Interviewer: The target is the bacterial RNA-binding protein KhpA: MKDFVEYAVRALVDLPDEVSVEETVGEHEMAYRVKVHPTDLGKVIGRQGRTIQSLRGLLSGAAARQGKRGALELIEPPEGVPSGNGIAAS

The starting minibinder is: SEQTAKSILRFLVEIAQGFSHEQVKPFLGVLKIMYAKFVRDVKAMGIKDPEVFDLLAKLKQIIEDGDN

The two are predicted to dock like this:
């Protein structure tokens, strides 16, 4: 699962060496925290979030084959964070 | 590695085959991008495994069916 997520994200970005994926496996859930170079964030998200929703759909299908729910979080880089803290977040 | 790439490709094909024709359409952009990367990686690694090429053909067919 981690290798699948990593490969998919690396296929979408220009700087694949900057991609990292952390896997957390729970009893009913598999969670993936994805980091990419800041210049690649838009490529992973896609127009209107279509690309990241497609990735989440593929991940959901993958996790379901193991009887679990899949979750994917794209981690914003700490450097160059927009000054408006917690923009519409939370 | 060649073994890792093959396993990921097989897994992707199996997931995509589990979607209906209509369900796969939103994913075609991502599937096309991944297909192109698999083709490049197969060339770069010099992979000759016939199962890998069969899986690539299946993925390509899924993409073509989704375009219709």
């Amino acid at each position: 699962m981690k290798d699948f997520v990593e490969y998919a994200v690396r296929a979408l970005v220009d700087l694949p060496d900057e991609v990292s994926v952390e896997e957390t496996v729970g009893e009913h859930e598999m969670a993936y925290r994805v980091k990419v170079h800041p210049t690649d964030l838009g490529k992973v998200i896609g127009r209107q979030g279509r690309t990241i929703q497609s990735l989440r759909g593929l991940l959901s299908g993958a996790a379901a084959r193991q009887g679990k729910r899949g979750a994917l979080e794209l981690i914003e880089p700490p450097e160059g964070v927009p000054s408006g803290n917690g923009i519409a977040a939370s | 590695s060649e073994q890792t790439a093959k396993s990921i490709l097989r897994f992707l094909v199996e997931i995509a085959q589990g979607f209906s024709h209509e369900q796969v359409k939103p994913f075609l952009g991502v599937l096309k991008i991944m297909y192109a990367k698999f083709v490049r990686d197969v060339k770069a690694m010099g992979i000759k495994d016939p199962e890998v090429f069969d899986l690539l053909a299946k993925l390509k067919q899924i993409i073509e069916d989704g375009d219709n």

Designer: Every structure and effect here comes from a computer prediction of the interface, not from measurement.

Interviewer: In the binder's first helix, I15 rests against target F4 and A62. Is the I15T mutant a stronger or weaker binder?

Designer: Neither; it is predicted to be about on par, so the parent sequence stays. Threonine touches target G61, A62 and R65, which may offset losing F4.

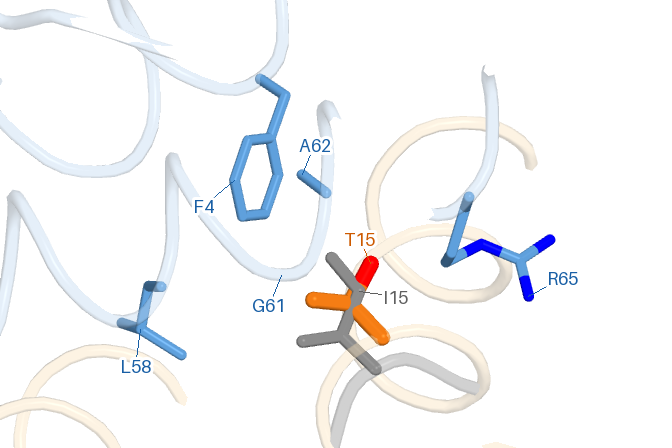
I15T near target F4, A62 and R65, with the old side chain gray, the new one orange and target residues blue. Here and below, any dashes link polar atoms that lie close in one sampled model; the discussion ignores those that don't recur across predictions.

Interviewer: Binder F11, on the same helix, touches target M1, F4 and A62. Should F11N be avoided?

Designer: Not necessarily; it is modelled as neutral, though it isn't adopted. Asparagine only grazes target F4, suggesting the aromatic ring is dispensable.

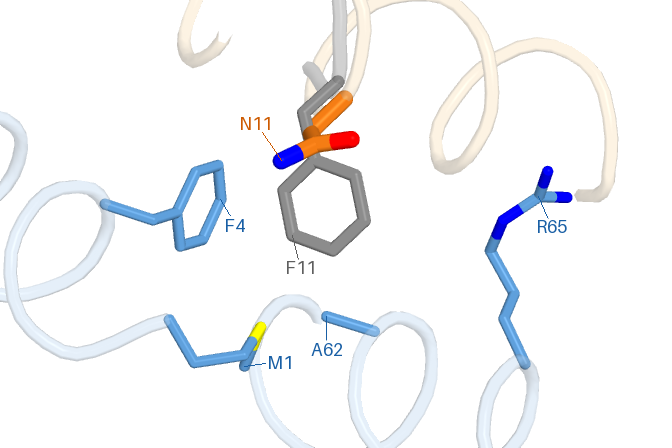
F11N beside target M1, F4, A62 and R65.

Interviewer: Binder T4, early in that helix, has no steady target contact. Give me a call on T4L: keep, cut, or indifferent?

Designer: Indifferent; predicted binding is flat, and threonine stays. Leucine reaches target D3, but a hydrocarbon probably gains little beside a charged carboxylate.

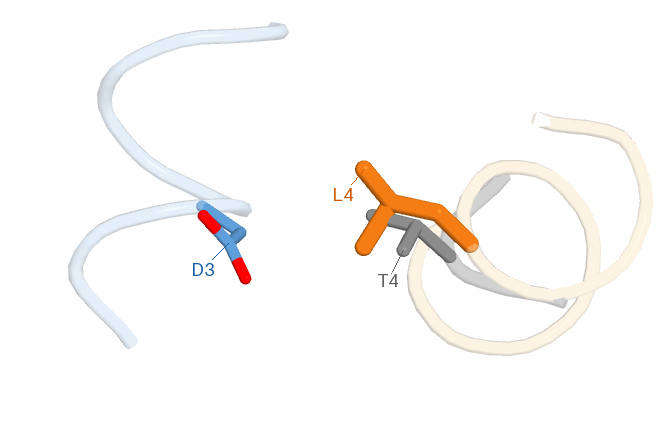
T4L beside target D3.

Interviewer: Binder L12 touches target F4, while I33, in the binder's second helix, meets target A11 and L12. Should L12E+I33F go into affinity maturation?

Designer: No; it seems to undermine predicted binding. Both positions keep their partners. Putting glutamate against a hydrophobic ring may be costly, but neither substitution is tested alone.

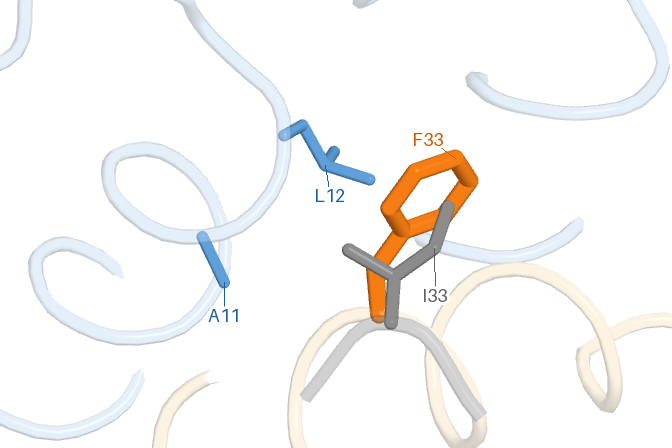
I33F beside target A11 and L12.

Interviewer: Does I33K, at that same contact with target A11 and L12, make a better binder?

Designer: Yes, the prediction improves, and I33K enters the parent sequence. Lysine retains the contact with target L12. Its hydrocarbon stem may pack while its charged tip stays in water, though the contacts don't explain the gain.

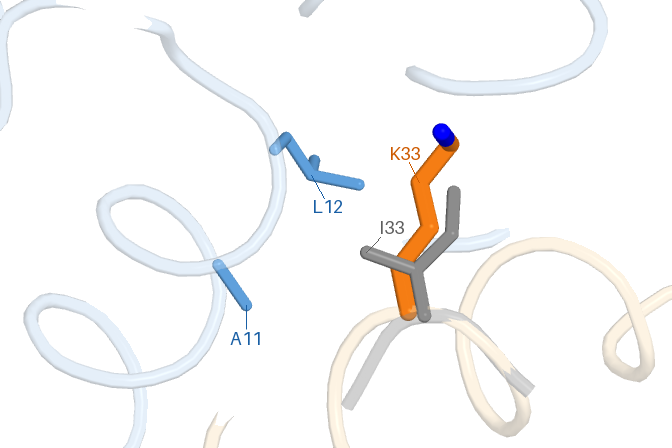
I33K beside target A11 and L12.

Interviewer: Along the binder's second helix, P26 has a backbone hydrogen bond to target S54, M34 touches target A8, and K37 lies against target Y7, R10 and A11. Is P26Q+M34F+K37A stronger or weaker than the parent sequence?

Designer: Weaker, as computed, so it is dropped. Phenylalanine reaches target A8 and L58, but glutamine only brushes S54, and alanine hardly meets Y7 and A11. Those losses may outweigh the added packing.

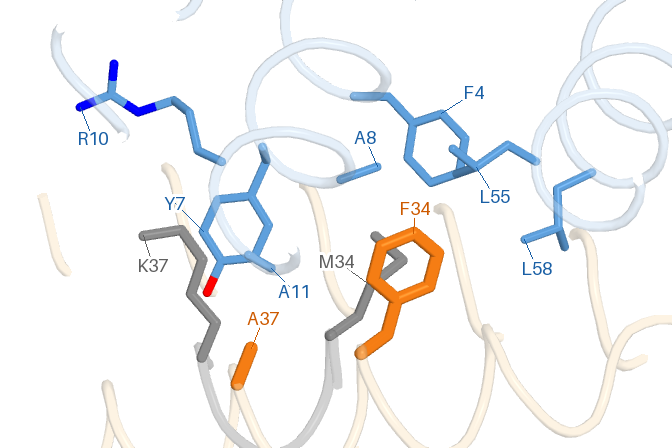
M34F+K37A near target Y7, A8, R10, A11 and L58.

Interviewer: Further along that helix, binder D41 hydrogen-bonds to target Y7. Should D41L be avoided?

Designer: Yes, predicted binding drops sharply. Leucine still touches Y7 but its side chain cannot accept a hydrogen bond, so that polar interaction probably matters. Aspartate stays.

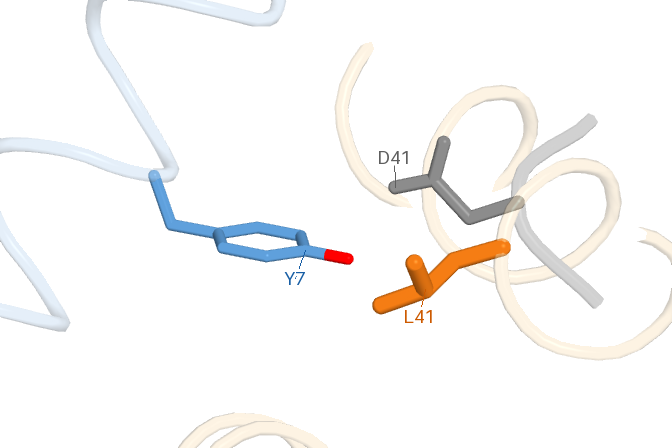
D41L beside target Y7.

Interviewer: Back to binder M34, against target A8. Your call on M34L alone: keep, cut, or indifferent?

Designer: Cut; modelled binding worsens. Leucine touches both target Y7 and A8, so lost contact isn't the explanation. Its branched shape may fit less comfortably than flexible methionine.

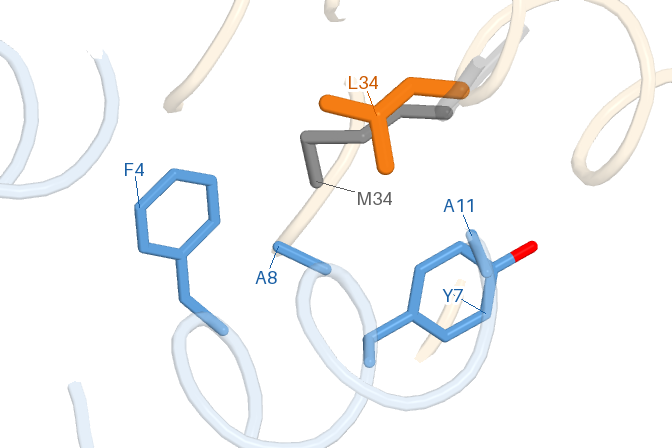
M34L near target F4, Y7, A8 and A11.

Interviewer: Binder F27, early in the second helix, covers target S54, G57 and L58. Should F27V go into the maturation round?

Designer: Yes; it is expected to boost binding, and it joins the parent sequence. Valine touches target S54 and G57. A smaller side chain may let the helices settle together more easily.

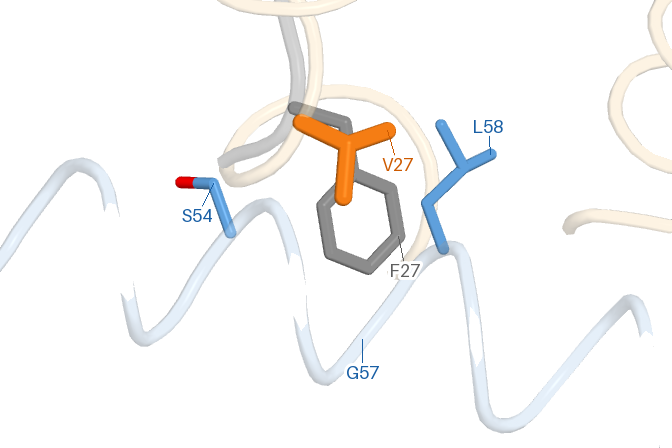
F27V beside target S54, G57 and L58.

Interviewer: Binder D67, in the third helix, makes no lasting contact with the target. Does D67E improve the binder?

Designer: No, the prediction is essentially no different, so aspartate remains. Glutamate carries the same charge and also finds no steady partner, which likely explains it.

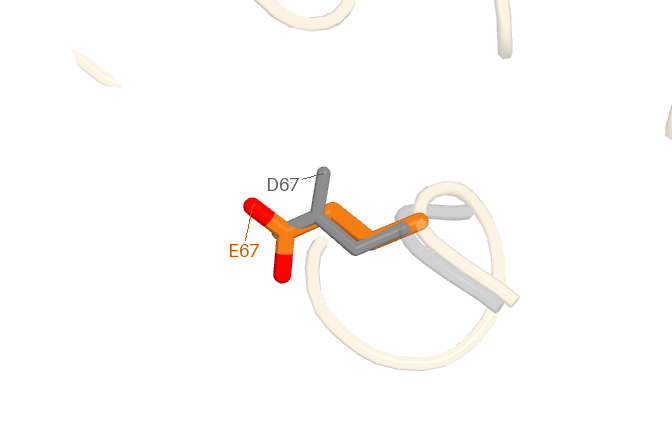
D67E, with no target residue close enough to draw.

Interviewer: In the binder's second helix, P26 has its backbone bond to target S54, L31 grazes target L58, and K33 touches target L12. Is P26H+L31F+K33Y stronger or weaker?

Designer: Far weaker in the prediction, and it is set aside. Histidine keeps the bond, phenylalanine presses against target L58, and tyrosine meets target A11 and L12. Elsewhere, binder I15 loses target G61 and binder K37 loses target R10. The added bulk may shift the binder, but the blame can't be divided.

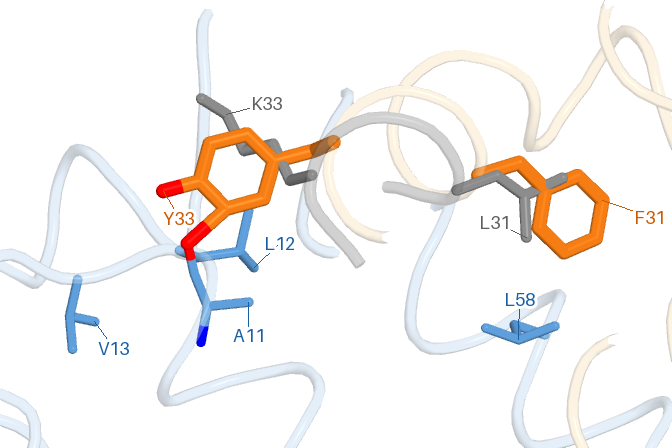
L31F+K33Y near target A11, L12 and L58.

Interviewer: Binder F11 touches target M1, F4 and A62, and F19, in the binder's loop, meets target L58 and G61. Binder F38, in the second helix, lies against target Y7 with a backbone hydrogen bond. Should F11Y+F19D+F38I be avoided?

Designer: Yes, computed binding falls steeply. Tyrosine hydrogen-bonds to the backbone of target L58 and A62, but aspartate has no steady contact, and isoleucine touches Y7 without the bond. Losing hydrophobic cover at binder position 19 or the ring at 38 could be responsible.

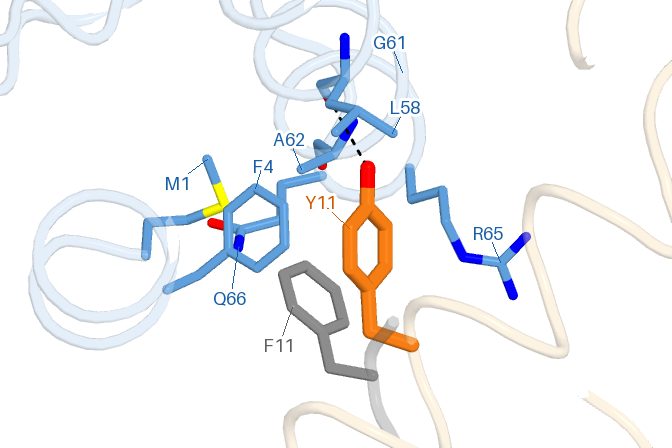
F11Y near target F4, L58, G61, A62 and R65.

Interviewer: Binder K37 spans target Y7, R10 and A11, and its neighbour F38 also holds Y7. Keep, cut, or indifferent on K37L+F38V?

Designer: Cut; predicted binding is much worse. Both positions keep their partners and make backbone hydrogen bonds to Y7, while binder I8 loses target F4 and binder L12 loses target L58. Shorter, branched side chains may change how the whole binder sits.

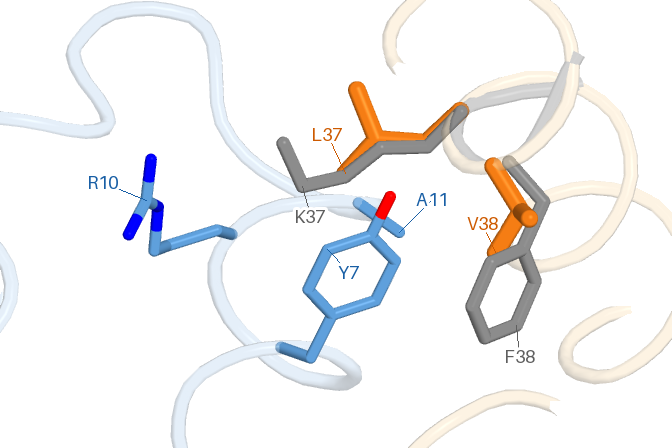
K37L+F38V beside target Y7, R10 and A11.

Interviewer: Binder I15 now touches target F4, G61, A62 and R65. Binder F19 covers target L58 and G61, and P26 bonds to target S54. Should I15T+F19M+P26E go forward?

Designer: Yes; it seems to boost modelled binding, and this mutant becomes the parent sequence. Threonine meets target G61, A62 and R65, methionine keeps L58, and glutamate preserves the backbone bond to S54. No new partner explains the gain. I15T alone is neutral in the starting design, so the other substitutions or the combination may be responsible.

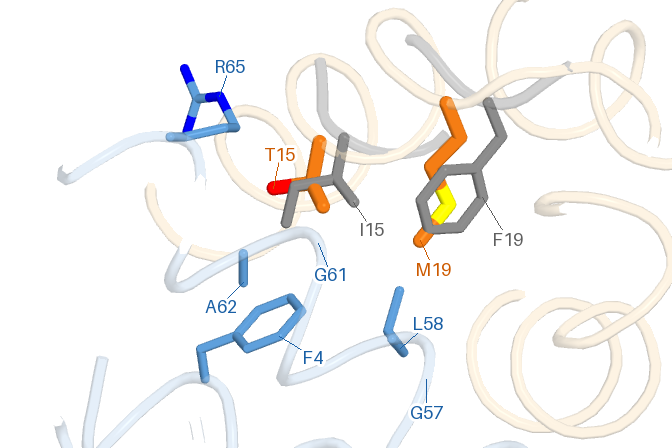
I15T+F19M near target F4, L58, G61, A62 and R65.

Interviewer: Binder E14, in the first helix, forms a salt bridge with target R65. Binder V27 now touches target S54, G57 and L58, and K37 spans target Y7, A11 and the similarly charged R10. Does E14Q+V27N+K37W make a better binder?

Designer: No, a far worse one by prediction, so it is discarded. Glutamine hydrogen-bonds to target R65 but gives up the charge pairing. Asparagine bonds to target S54 while binder E26 loses its bond there, and tryptophan touches target Y7 and A11 but not R10. The new hydrogen bonds apparently don't compensate for the losses.

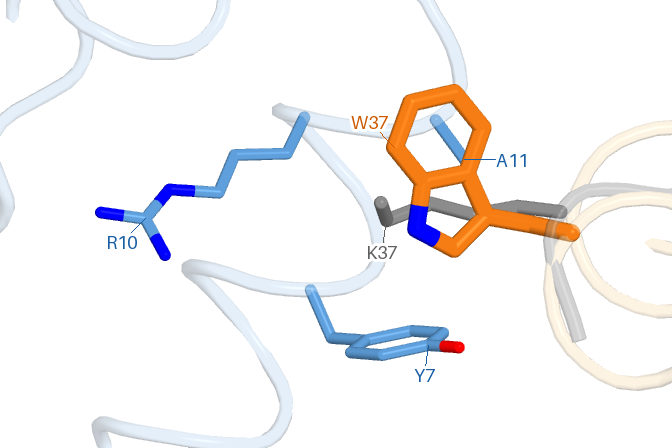
K37W beside target Y7, R10 and A11.

Interviewer: In the binder's first helix, A5 has no steady partner, and F11 touches target M1, F4, A62 and R65. Is A5L+F11N stronger or weaker?

Designer: Stronger, as modelled, and both enter the parent sequence. Leucine reaches target Y7, while asparagine touches target F4 and hydrogen-bonds to R65. Binder K37 and D41 also gain interactions with Y7. Enclosing that ring may help, but F11N, neutral in the starting design, could contribute here too.

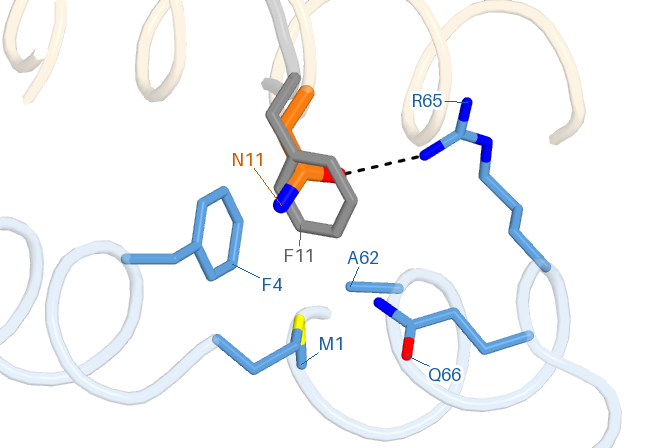
F11N near target M1, F4, A62 and R65.

Interviewer: Binder I8, also in the first helix, contacts target D3, F4 and Y7. Binder N11 holds target F4 and R65, and K33 now meets target A11 and L12. Should I8F+N11M+K33D be avoided?

Designer: Yes, expected binding drops a long way. Phenylalanine trades target D3 for A8, methionine touches target M1 and F4 without the R65 bond, and aspartate scarcely reaches target L12. Binder L5 also loses target Y7. Crowding near that ring and lost polar contacts are both plausible causes.

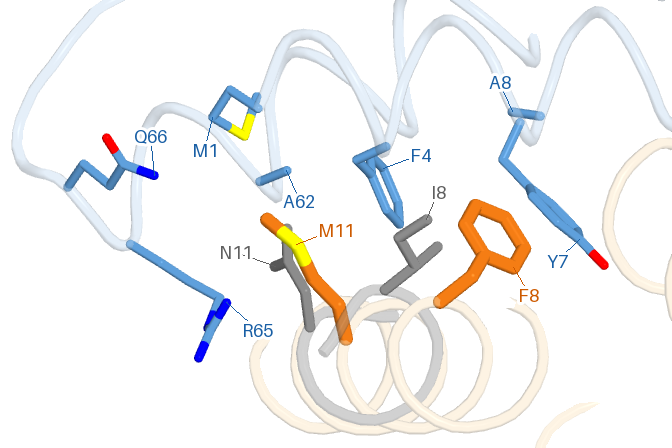
I8F+N11M near target M1, F4, Y7, A8 and R65.

Interviewer: Which design comes out best overall?

Designer: The one carrying A5L+F11N+I15T+F19M+P26E+F27V+I33K. It is predicted to bind far better than the start, with a confidently modelled interface.

Its sequence is: SEQTLKSILRNLVETAQGMSHEQVKEVLGVLKKMYAKFVRDVKAMGIKDPEVFDLLAKLKQIIEDGDN

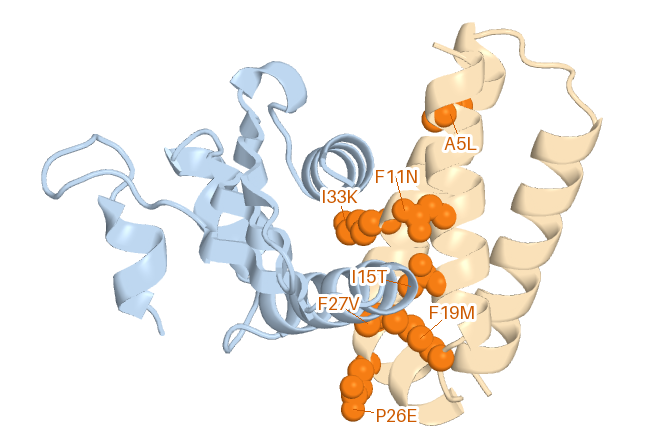
The final complex, with the target pale blue, the binder pale orange and side chains that differ from the start as orange spheres.

Interviewer: What does this target want from a binder?

Designer: The predictions favor surrounding target Y7 with binder L5, I8, K37 and F38, plus a hydrogen-bond acceptor at D41, which has the clearest support from a single substitution. Nearby, target A8 prefers flexible methionine to leucine at binder position 34.

The favored design covers target F4 and L58 with nonpolar side chains from binder I8, L12, M19, V27 and L31, and valine beats phenylalanine at 27. It meets target R65 with polar N11 and acidic E14, bonds to target S54 through the backbone at 26, and places lysine at 33 against target A11 and L12.

The predictions argue against leucine at binder positions 34 and 41. They also disfavor mutants that replace K37 or F38, put acids at 12, 19 or 33, or add aromatic rings at 8, 31, 33 or 34, although those warnings rest on combined substitutions.